# Fitting a minibinder to a heme NO-binding domain

One tyrosine on the target, a heme NO-binding domain-containing protein from Cytophagaceae, touches three side chains of the starting minibinder at once.

Target sequence: MKGVLFTELLNMVEQRHGYELVDRILTTTNLTSGGIYTAVGTYPAAEMEALLQTLAAETGTSLPIWLNVFGHHLFGVFTRYYAHFLTGVSGTFDLLQQIEGYIHVEVRKLYPDAELPQFVTSRPEADTLEMLYRSERRLSDLACGLMEAAFAHYGEQASITRTPLNADESEVRFIIRQHRGV

Starting binder, 94 residues: SERRRRNALLFAIILVLLQIARRILAGADDDDYDDSNGGSSTLMKLWVAFNVLADEIDDDEYAERIEELKEELEEIISEYDRKRRRRRRRRRRR

The structures and binding outcomes here are all computed predictions, not experimental measurements.

That tyrosine is target Y81, and it meets S41, M44 and K45 on the binder's helix 2. The binder's helix 3 runs past the target loop from G34 to V40 and on toward target Y19 and D23. Residues and numbered helices belong to the binder unless marked as the target's. Each round makes swaps in the working design, the best so far, and is judged against it.

## Along the two contact helices

Problem 1. On helix 2, D55 forms a salt bridge with target K109. On helix 3, D81 rests against target T38 and hydrogen-bonds to the backbone of target A39. Is D55→N/D81→N a tighter or a looser binder?

Solution. Looser, by prediction, so the starting design stays. No reliable pose emerges. Both swaps keep the side chain's shape but remove its charge, suggesting that at least one of these charges matters.

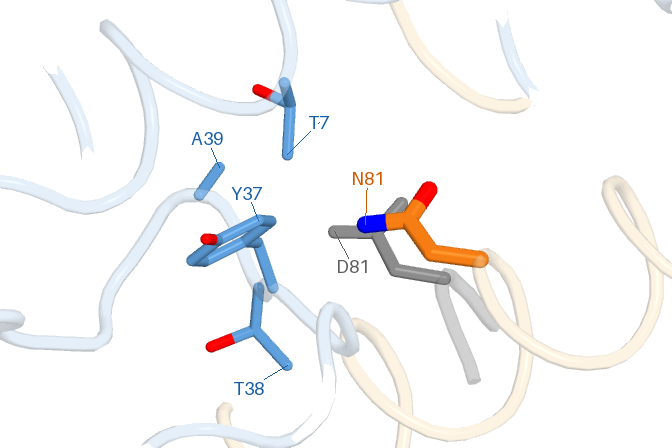
D81→N near target Y37, T38 and A39, with the old side chain gray, the new one orange and target residues blue. Here and below, any dashes link polar atoms that lie close in one sampled model; the description keeps to bonds found in a majority of the models.

Problem 2. Near the end of helix 3, R92 lies against target Y19 and D23. Which direction does binding move with R92→F?

Solution. Upward, in the model, and the swap is kept. F92 holds both contacts and adds target E20, while R82 settles against target I36. A flat ring probably covers this stretch of target helix better than a flexible arginine.

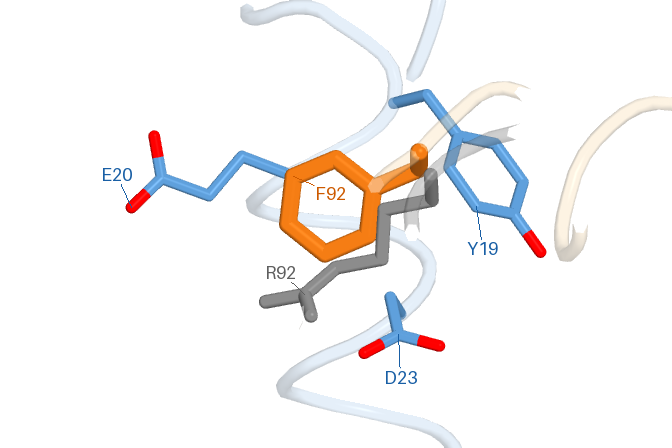
R92→F beside target Y19, E20 and D23.

Problem 3. On helix 2, V48 touches target Y82 and D55 now only grazes target K109. On helix 3, E74 leans on target V40. Would you keep V48→I/D55→E/E74→L or drop it?

Solution. Drop it; predicted binding suffers. The variant cannot be placed on the target with confidence, so there are no contacts to explain the loss.

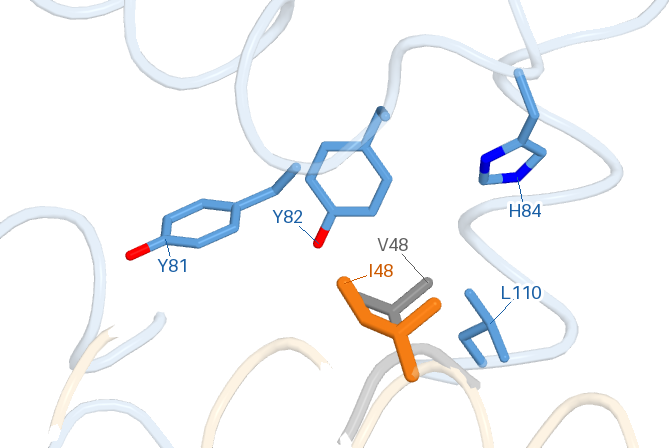
V48→I among target Y81, Y82, H84 and L110.

Problem 4. S41 sits against target Y81, and E74 against target V40. Is S41→E/E74→D a weaker or stronger partner?

Solution. Stronger, the model suggests, and both swaps carry forward. E41 stays on target Y81 and forms a salt bridge with target R80, while D74 still reaches target V40. W47 gains target L110 and Y111, and R82 leaves target I36. The new charge pair is a plausible cause, though neither swap is tested alone.

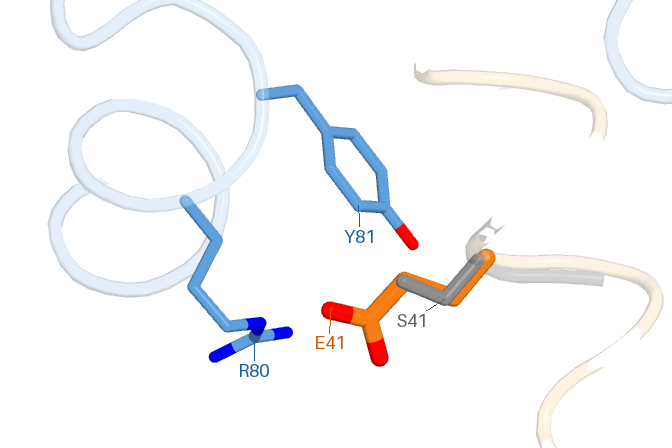
S41→E next to target R80 and Y81.

## The salt bridges and the nonpolar patch

Problem 5. D30, in a loop, has no lasting target contact. R88, on helix 3, pairs with target E14 and lies along target Y19. Does binding go down after D30→S/R88→K?

Solution. No, it is predicted to stay level, and neither swap is adopted. S30 remains uninvolved, and K88 keeps both the salt bridge and the tyrosine contact. Either long, positive side chain seems to serve.

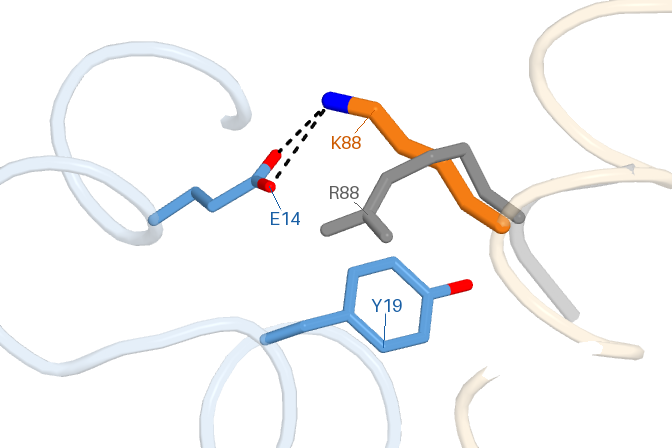
R88→K with target E14 and Y19.

Problem 6. Along the target loop, D74 touches target V40, D81 holds target T38 and A39, and R85 hydrogen-bonds to the backbone of target G35. Does D74→W/D81→F/R85→Q bind more tightly or more loosely?

Solution. More loosely, as computed, so it is set aside. The binder adopts a different pose: W74 lies among target Q118, F119, V120, L132 and R134, F81 meets target V120 and T121, and Q85 meets target G101. The large rings may not fit where the small aspartates sit.

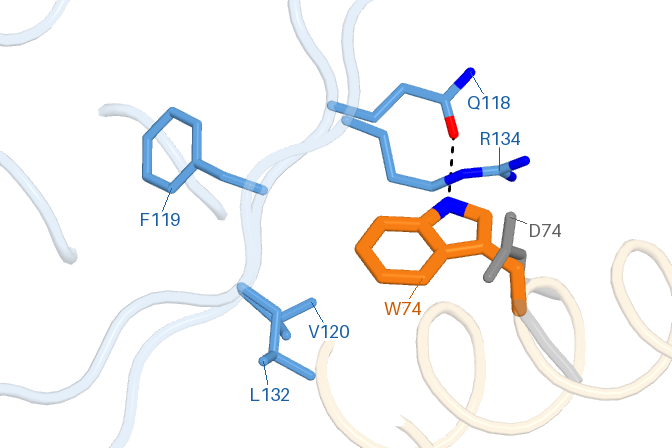
D74→W near target Q118, F119, V120, L132 and R134, with the old binder overlaid on the new pose.

Problem 7. E41 pairs with target R80 and touches target Y81, while D55 pairs with target K109. Which way does binding move with E41→F/D55→Y?

Solution. Nowhere; the prediction stays flat and the working design stands. F41 lies against target R80 and Y81, and Y55 against target K109. Arginine and lysine have long hydrocarbon stems, so ring packing may compensate for the lost salt bridges.

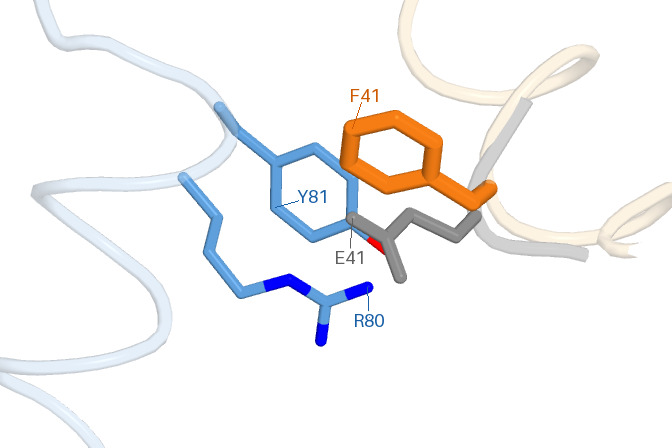
E41→F beside target R80 and Y81.

Problem 8. On helix 2, W47 spans target V40, L110 and Y111, and D55 pairs with target K109. On helix 3, S78 touches target T38. Would you keep W47→V/D55→T/S78→Q?

Solution. Drop it; modelled binding suffers badly, and no dependable pose remains. Valine is probably too small to cover the tryptophan's nonpolar patch, although the other swaps may share the blame.

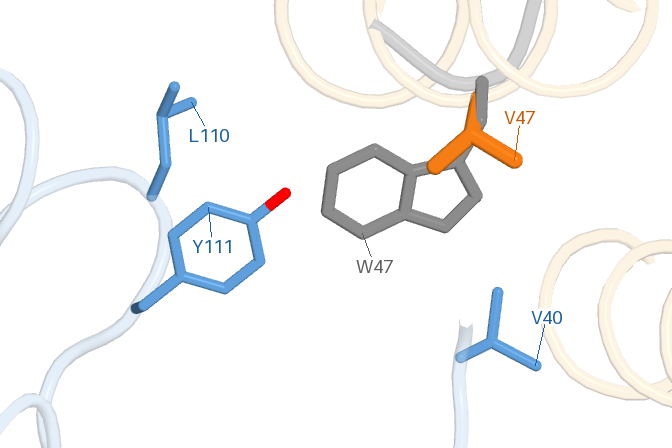
W47→V with target V40, L110 and Y111.

Problem 9. On helix 2, M44 nestles against target A39 and Y81, and V52 just brushes target H84. Does M44→I/V52→D make a weaker or stronger partner?

Solution. Weaker, it appears from the model, so it is dropped. I44 keeps the same neighbours and D52 gains a hydrogen bond to target H84, so the contacts do not explain the result.

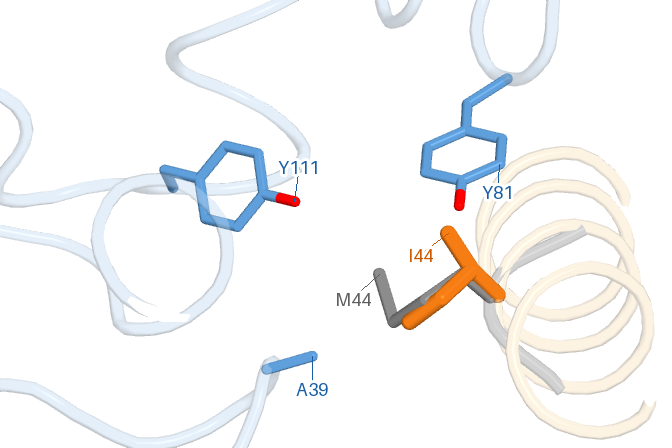
M44→I near target A39, Y81 and Y111.

## The end of helix 3 and the rim of helix 2

Problem 10. R88 still bridges to target E14 and rests on target Y19. Does binding fall with R88→K alone?

Solution. No, computed binding holds level, and R88 stays. Lysine again keeps both partners, supporting the reading from round 5 that a positive charge on a long stem is enough.

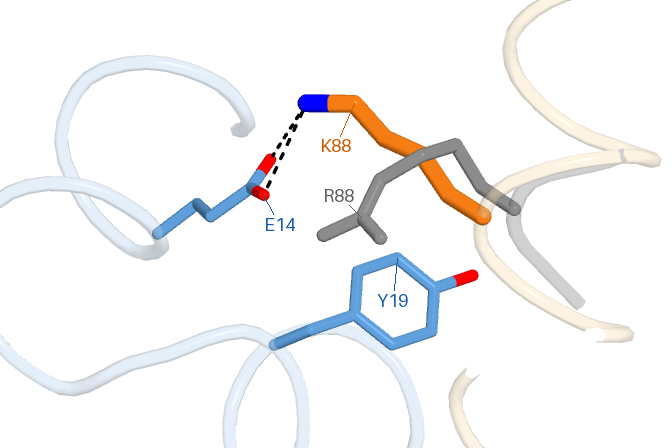
R88→K alongside target E14 and Y19.

Problem 11. R85 hydrogen-bonds to the backbone of target G35, while R94, at the binder's tip, has no regular partner. Relative to the working design, is R85→I/R94→Q tighter or looser?

Solution. Tighter, by prediction, and it becomes the working design. I85 fits against target I36 and Y37, and R89 now hydrogen-bonds to the backbone of target G34 and G35. Since Q94 remains free, nonpolar packing at 85 is the likelier cause, though trimming the tail's positive charge could also help.

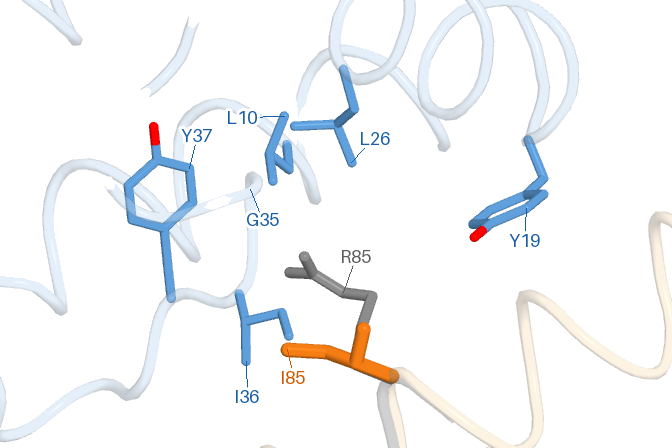
R85→I near target G35, I36 and Y37.

Problem 12. R82 is back against target I36, R89 holds the backbone of target G34 and G35, and F92 covers target Y19, E20 and D23. Where does binding go with R82→N/R89→K/F92→G?

Solution. Steeply downward, in the model, so the swaps are discarded. All three new residues make only glancing contact, and hydrogen bonds gained from R84 and R88 to target N11 do not compensate. Losing the ring and the backbone bonds together probably loosens this end, and glycine may also fray the helix.

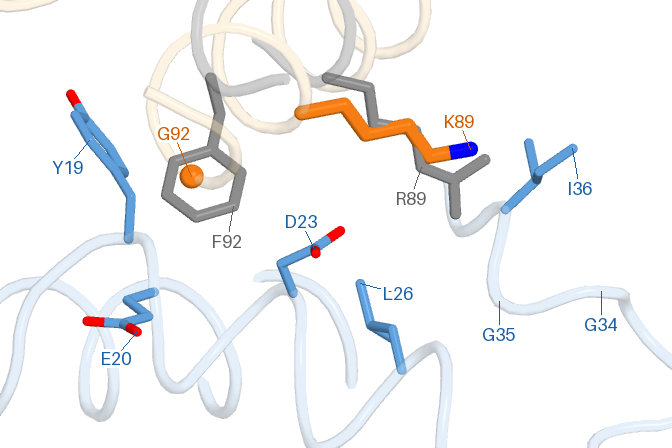
R89→K/F92→G with target Y19, E20, D23, G34 and G35.

Problem 13. On helix 2, K45 touches target Y81, V52 rests on target H84, and D55 pairs with target K109. Would you keep or drop K45→H/V52→T/D55→N?

Solution. Keep it; predicted binding improves. H45 contacts target R80 as well as target Y81, and N55 hydrogen-bonds to the backbone of target K109. T52 only skims target H84 and L110, and N51 loses its packing against the latter. No single swap can take the credit, but tolerance of N55 here hints that D81→N is the trouble in round 1.

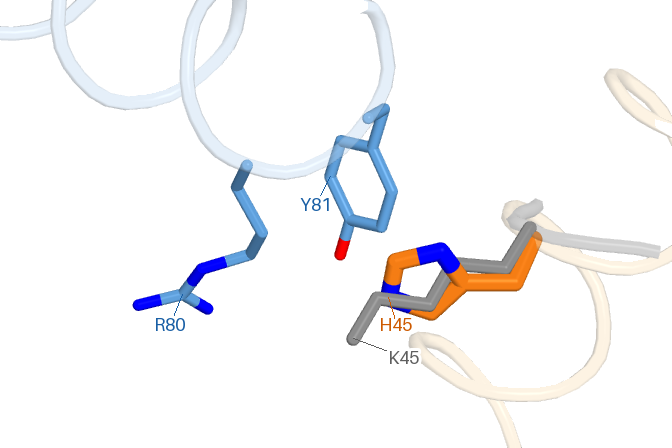
K45→H beside target R80 and Y81.

## Around the target's tyrosines and acids

Problem 14. M44 now touches target V4 and Y81, R88 engages target E14 and Y19, and R89 bonds to target G34 and G35. Is M44→L/R88→Y/R89→E a weaker or stronger partner?

Solution. Much weaker, the model indicates, and it is rejected. L44 keeps both neighbours, but Y88 retains only target Y19 and E89 has no stable contact. The lost salt bridge and backbone bonds are the likely cost, perhaps worsened by bringing a glutamate toward an acidic surface.

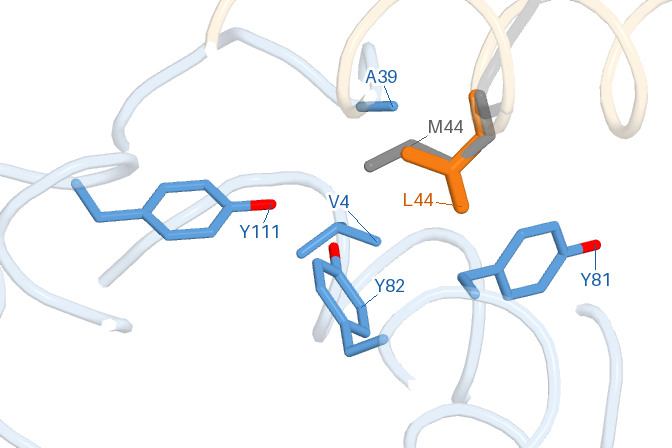
M44→L among target V4, A39, Y81, Y82 and Y111.

Problem 15. R88 and F92 share target Y19, with R88 also pairing with target E14 and F92 touching target E20 and D23. Does binding go down after R88→F/F92→P?

Solution. Yes, it is predicted to fall sharply, so the working design stands. F88 touches target E14, Y19 and V22 but cannot form a salt bridge. R84 picks up target N11 and E14, yet P92 disengages and R93 loses its salt bridge to target D23. Proline plausibly disrupts the helix end besides removing the aromatic ring.

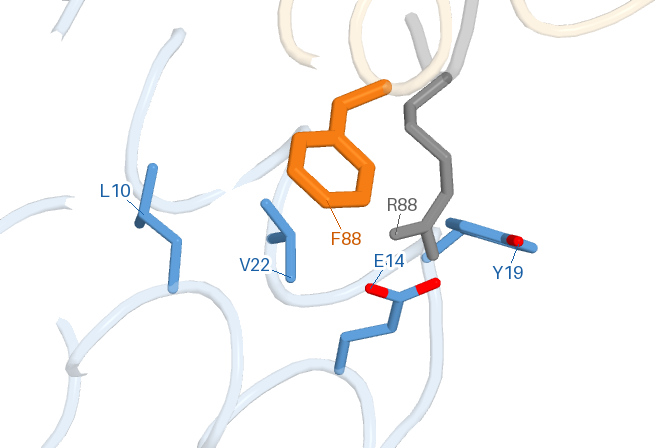
R88→F near target E14, Y19 and V22, with the old binder overlaid on the new pose.

Problem 16. V48 sits against target Y82, while D81 touches target T38 and bonds to the backbone of target A39. Is V48→I/D81→L a tighter or a looser binder?

Solution. Far looser, as computed, and it is dropped. I48 adds target Y81 and S78 gains a hydrogen bond to target T38, but H45 leaves target R80. L81 keeps the packing without the backbone bond. That missing bond is a good suspect, although V48→I also features in the loss of round 3.

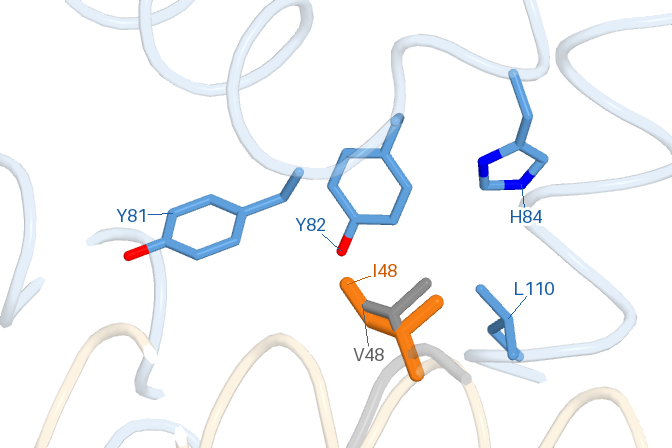
V48→I with target Y81, Y82, H84 and L110.

Problem 17. D60, early in helix 3, makes no sustained target contact, while R93 pairs with target D23. Which direction does binding move with D60→P/R93→H?

Solution. Nowhere; modelled binding stays flat, and neither swap is taken up. P60 remains off the interface, and H93 hydrogen-bonds to target D23, apparently an adequate substitute for the salt bridge.

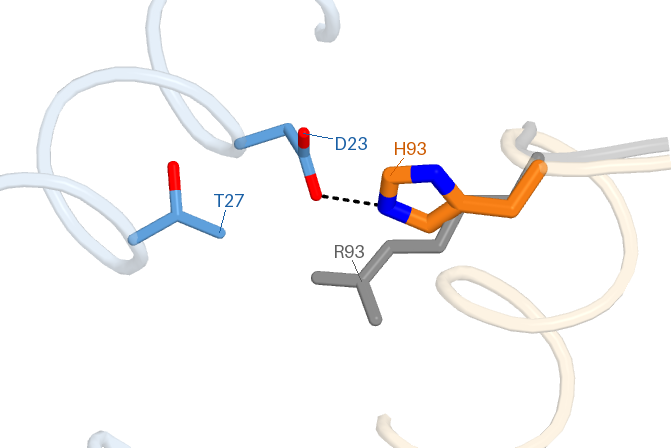
R93→H near target D23 and T27.

Problem 18. N51, on helix 2, lightly brushes target L110, and R93 pairs with target D23. Would you keep N51→H/R93→H?

Solution. Either way; predicted binding hardly shifts, so the working design is unchanged. H51 is just as marginal, H93 again hydrogen-bonds to target D23, and W47 slips off target V40. Both swapped positions seem to tolerate histidine.

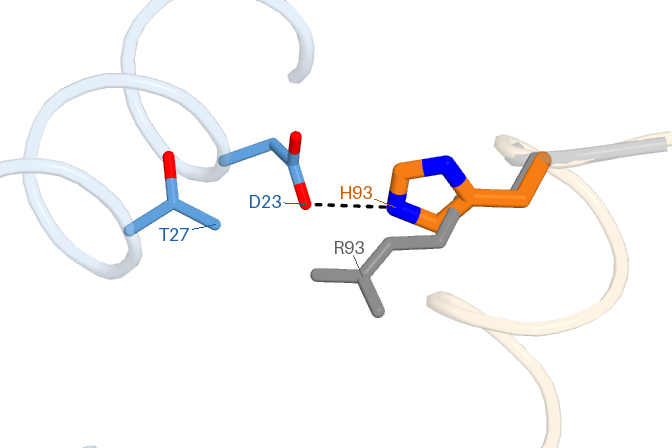
R93→H beside target D23 and T27.

## The whole interface

The best design comes from round 13: SERRRRNALLFAIILVLLQIARRILAGADDDDYDDSNGGSETLMHLWVAFNTLANEIDDDEYAERIEELKEELDEIISEYDRKRIRRRRRRFRQ

It carries S41→E/K45→H/V52→T/D55→N/E74→D/R85→I/R92→F/R94→Q, gathered in rounds 2, 4, 11 and 13. It is predicted to bind far better than the start, with a confidently modelled interface.

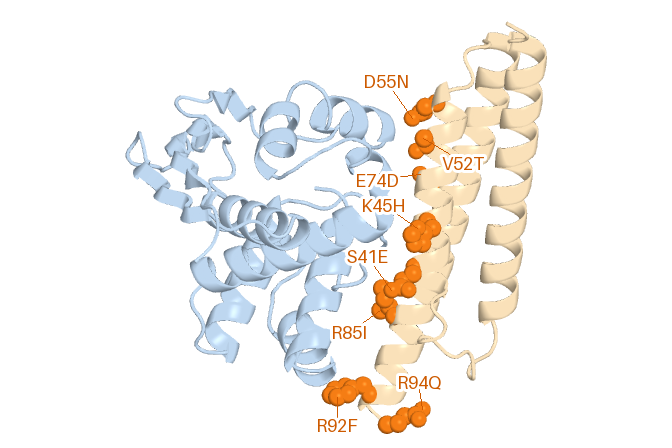
The final complex, with the target pale blue, the binder pale orange and side chains that differ from the start as orange spheres.

What does this target want? On helix 2, the predictions favor a nonpolar centre: a large ring at 47 over target V40, L110 and Y111, methionine at 44 against target Y81, and valine at 48 against target Y82. Around it, E41 and H45 meet target R80 and Y81, and N55 reaches target K109. Positions 41 and 55 also accept aromatic rings when swapped together.

On helix 3, they favor aspartate at 81 for the backbone of target A39, with D74, I77 and S78 lining the same loop. Further along, they favor a nonpolar side chain at 85 against target I36, arginine or lysine at 88 for target E14, and arginine at 89 for the loop backbone. Phenylalanine at 92 is the only gain traced to a single swap.

The predictions disfavor shrinking W47, replacing D81, enlarging V48, removing the positive charges at 88 and 89, and putting glycine or proline at 92. Each of these warnings comes from combined swaps, so the blame on any one position remains an inference.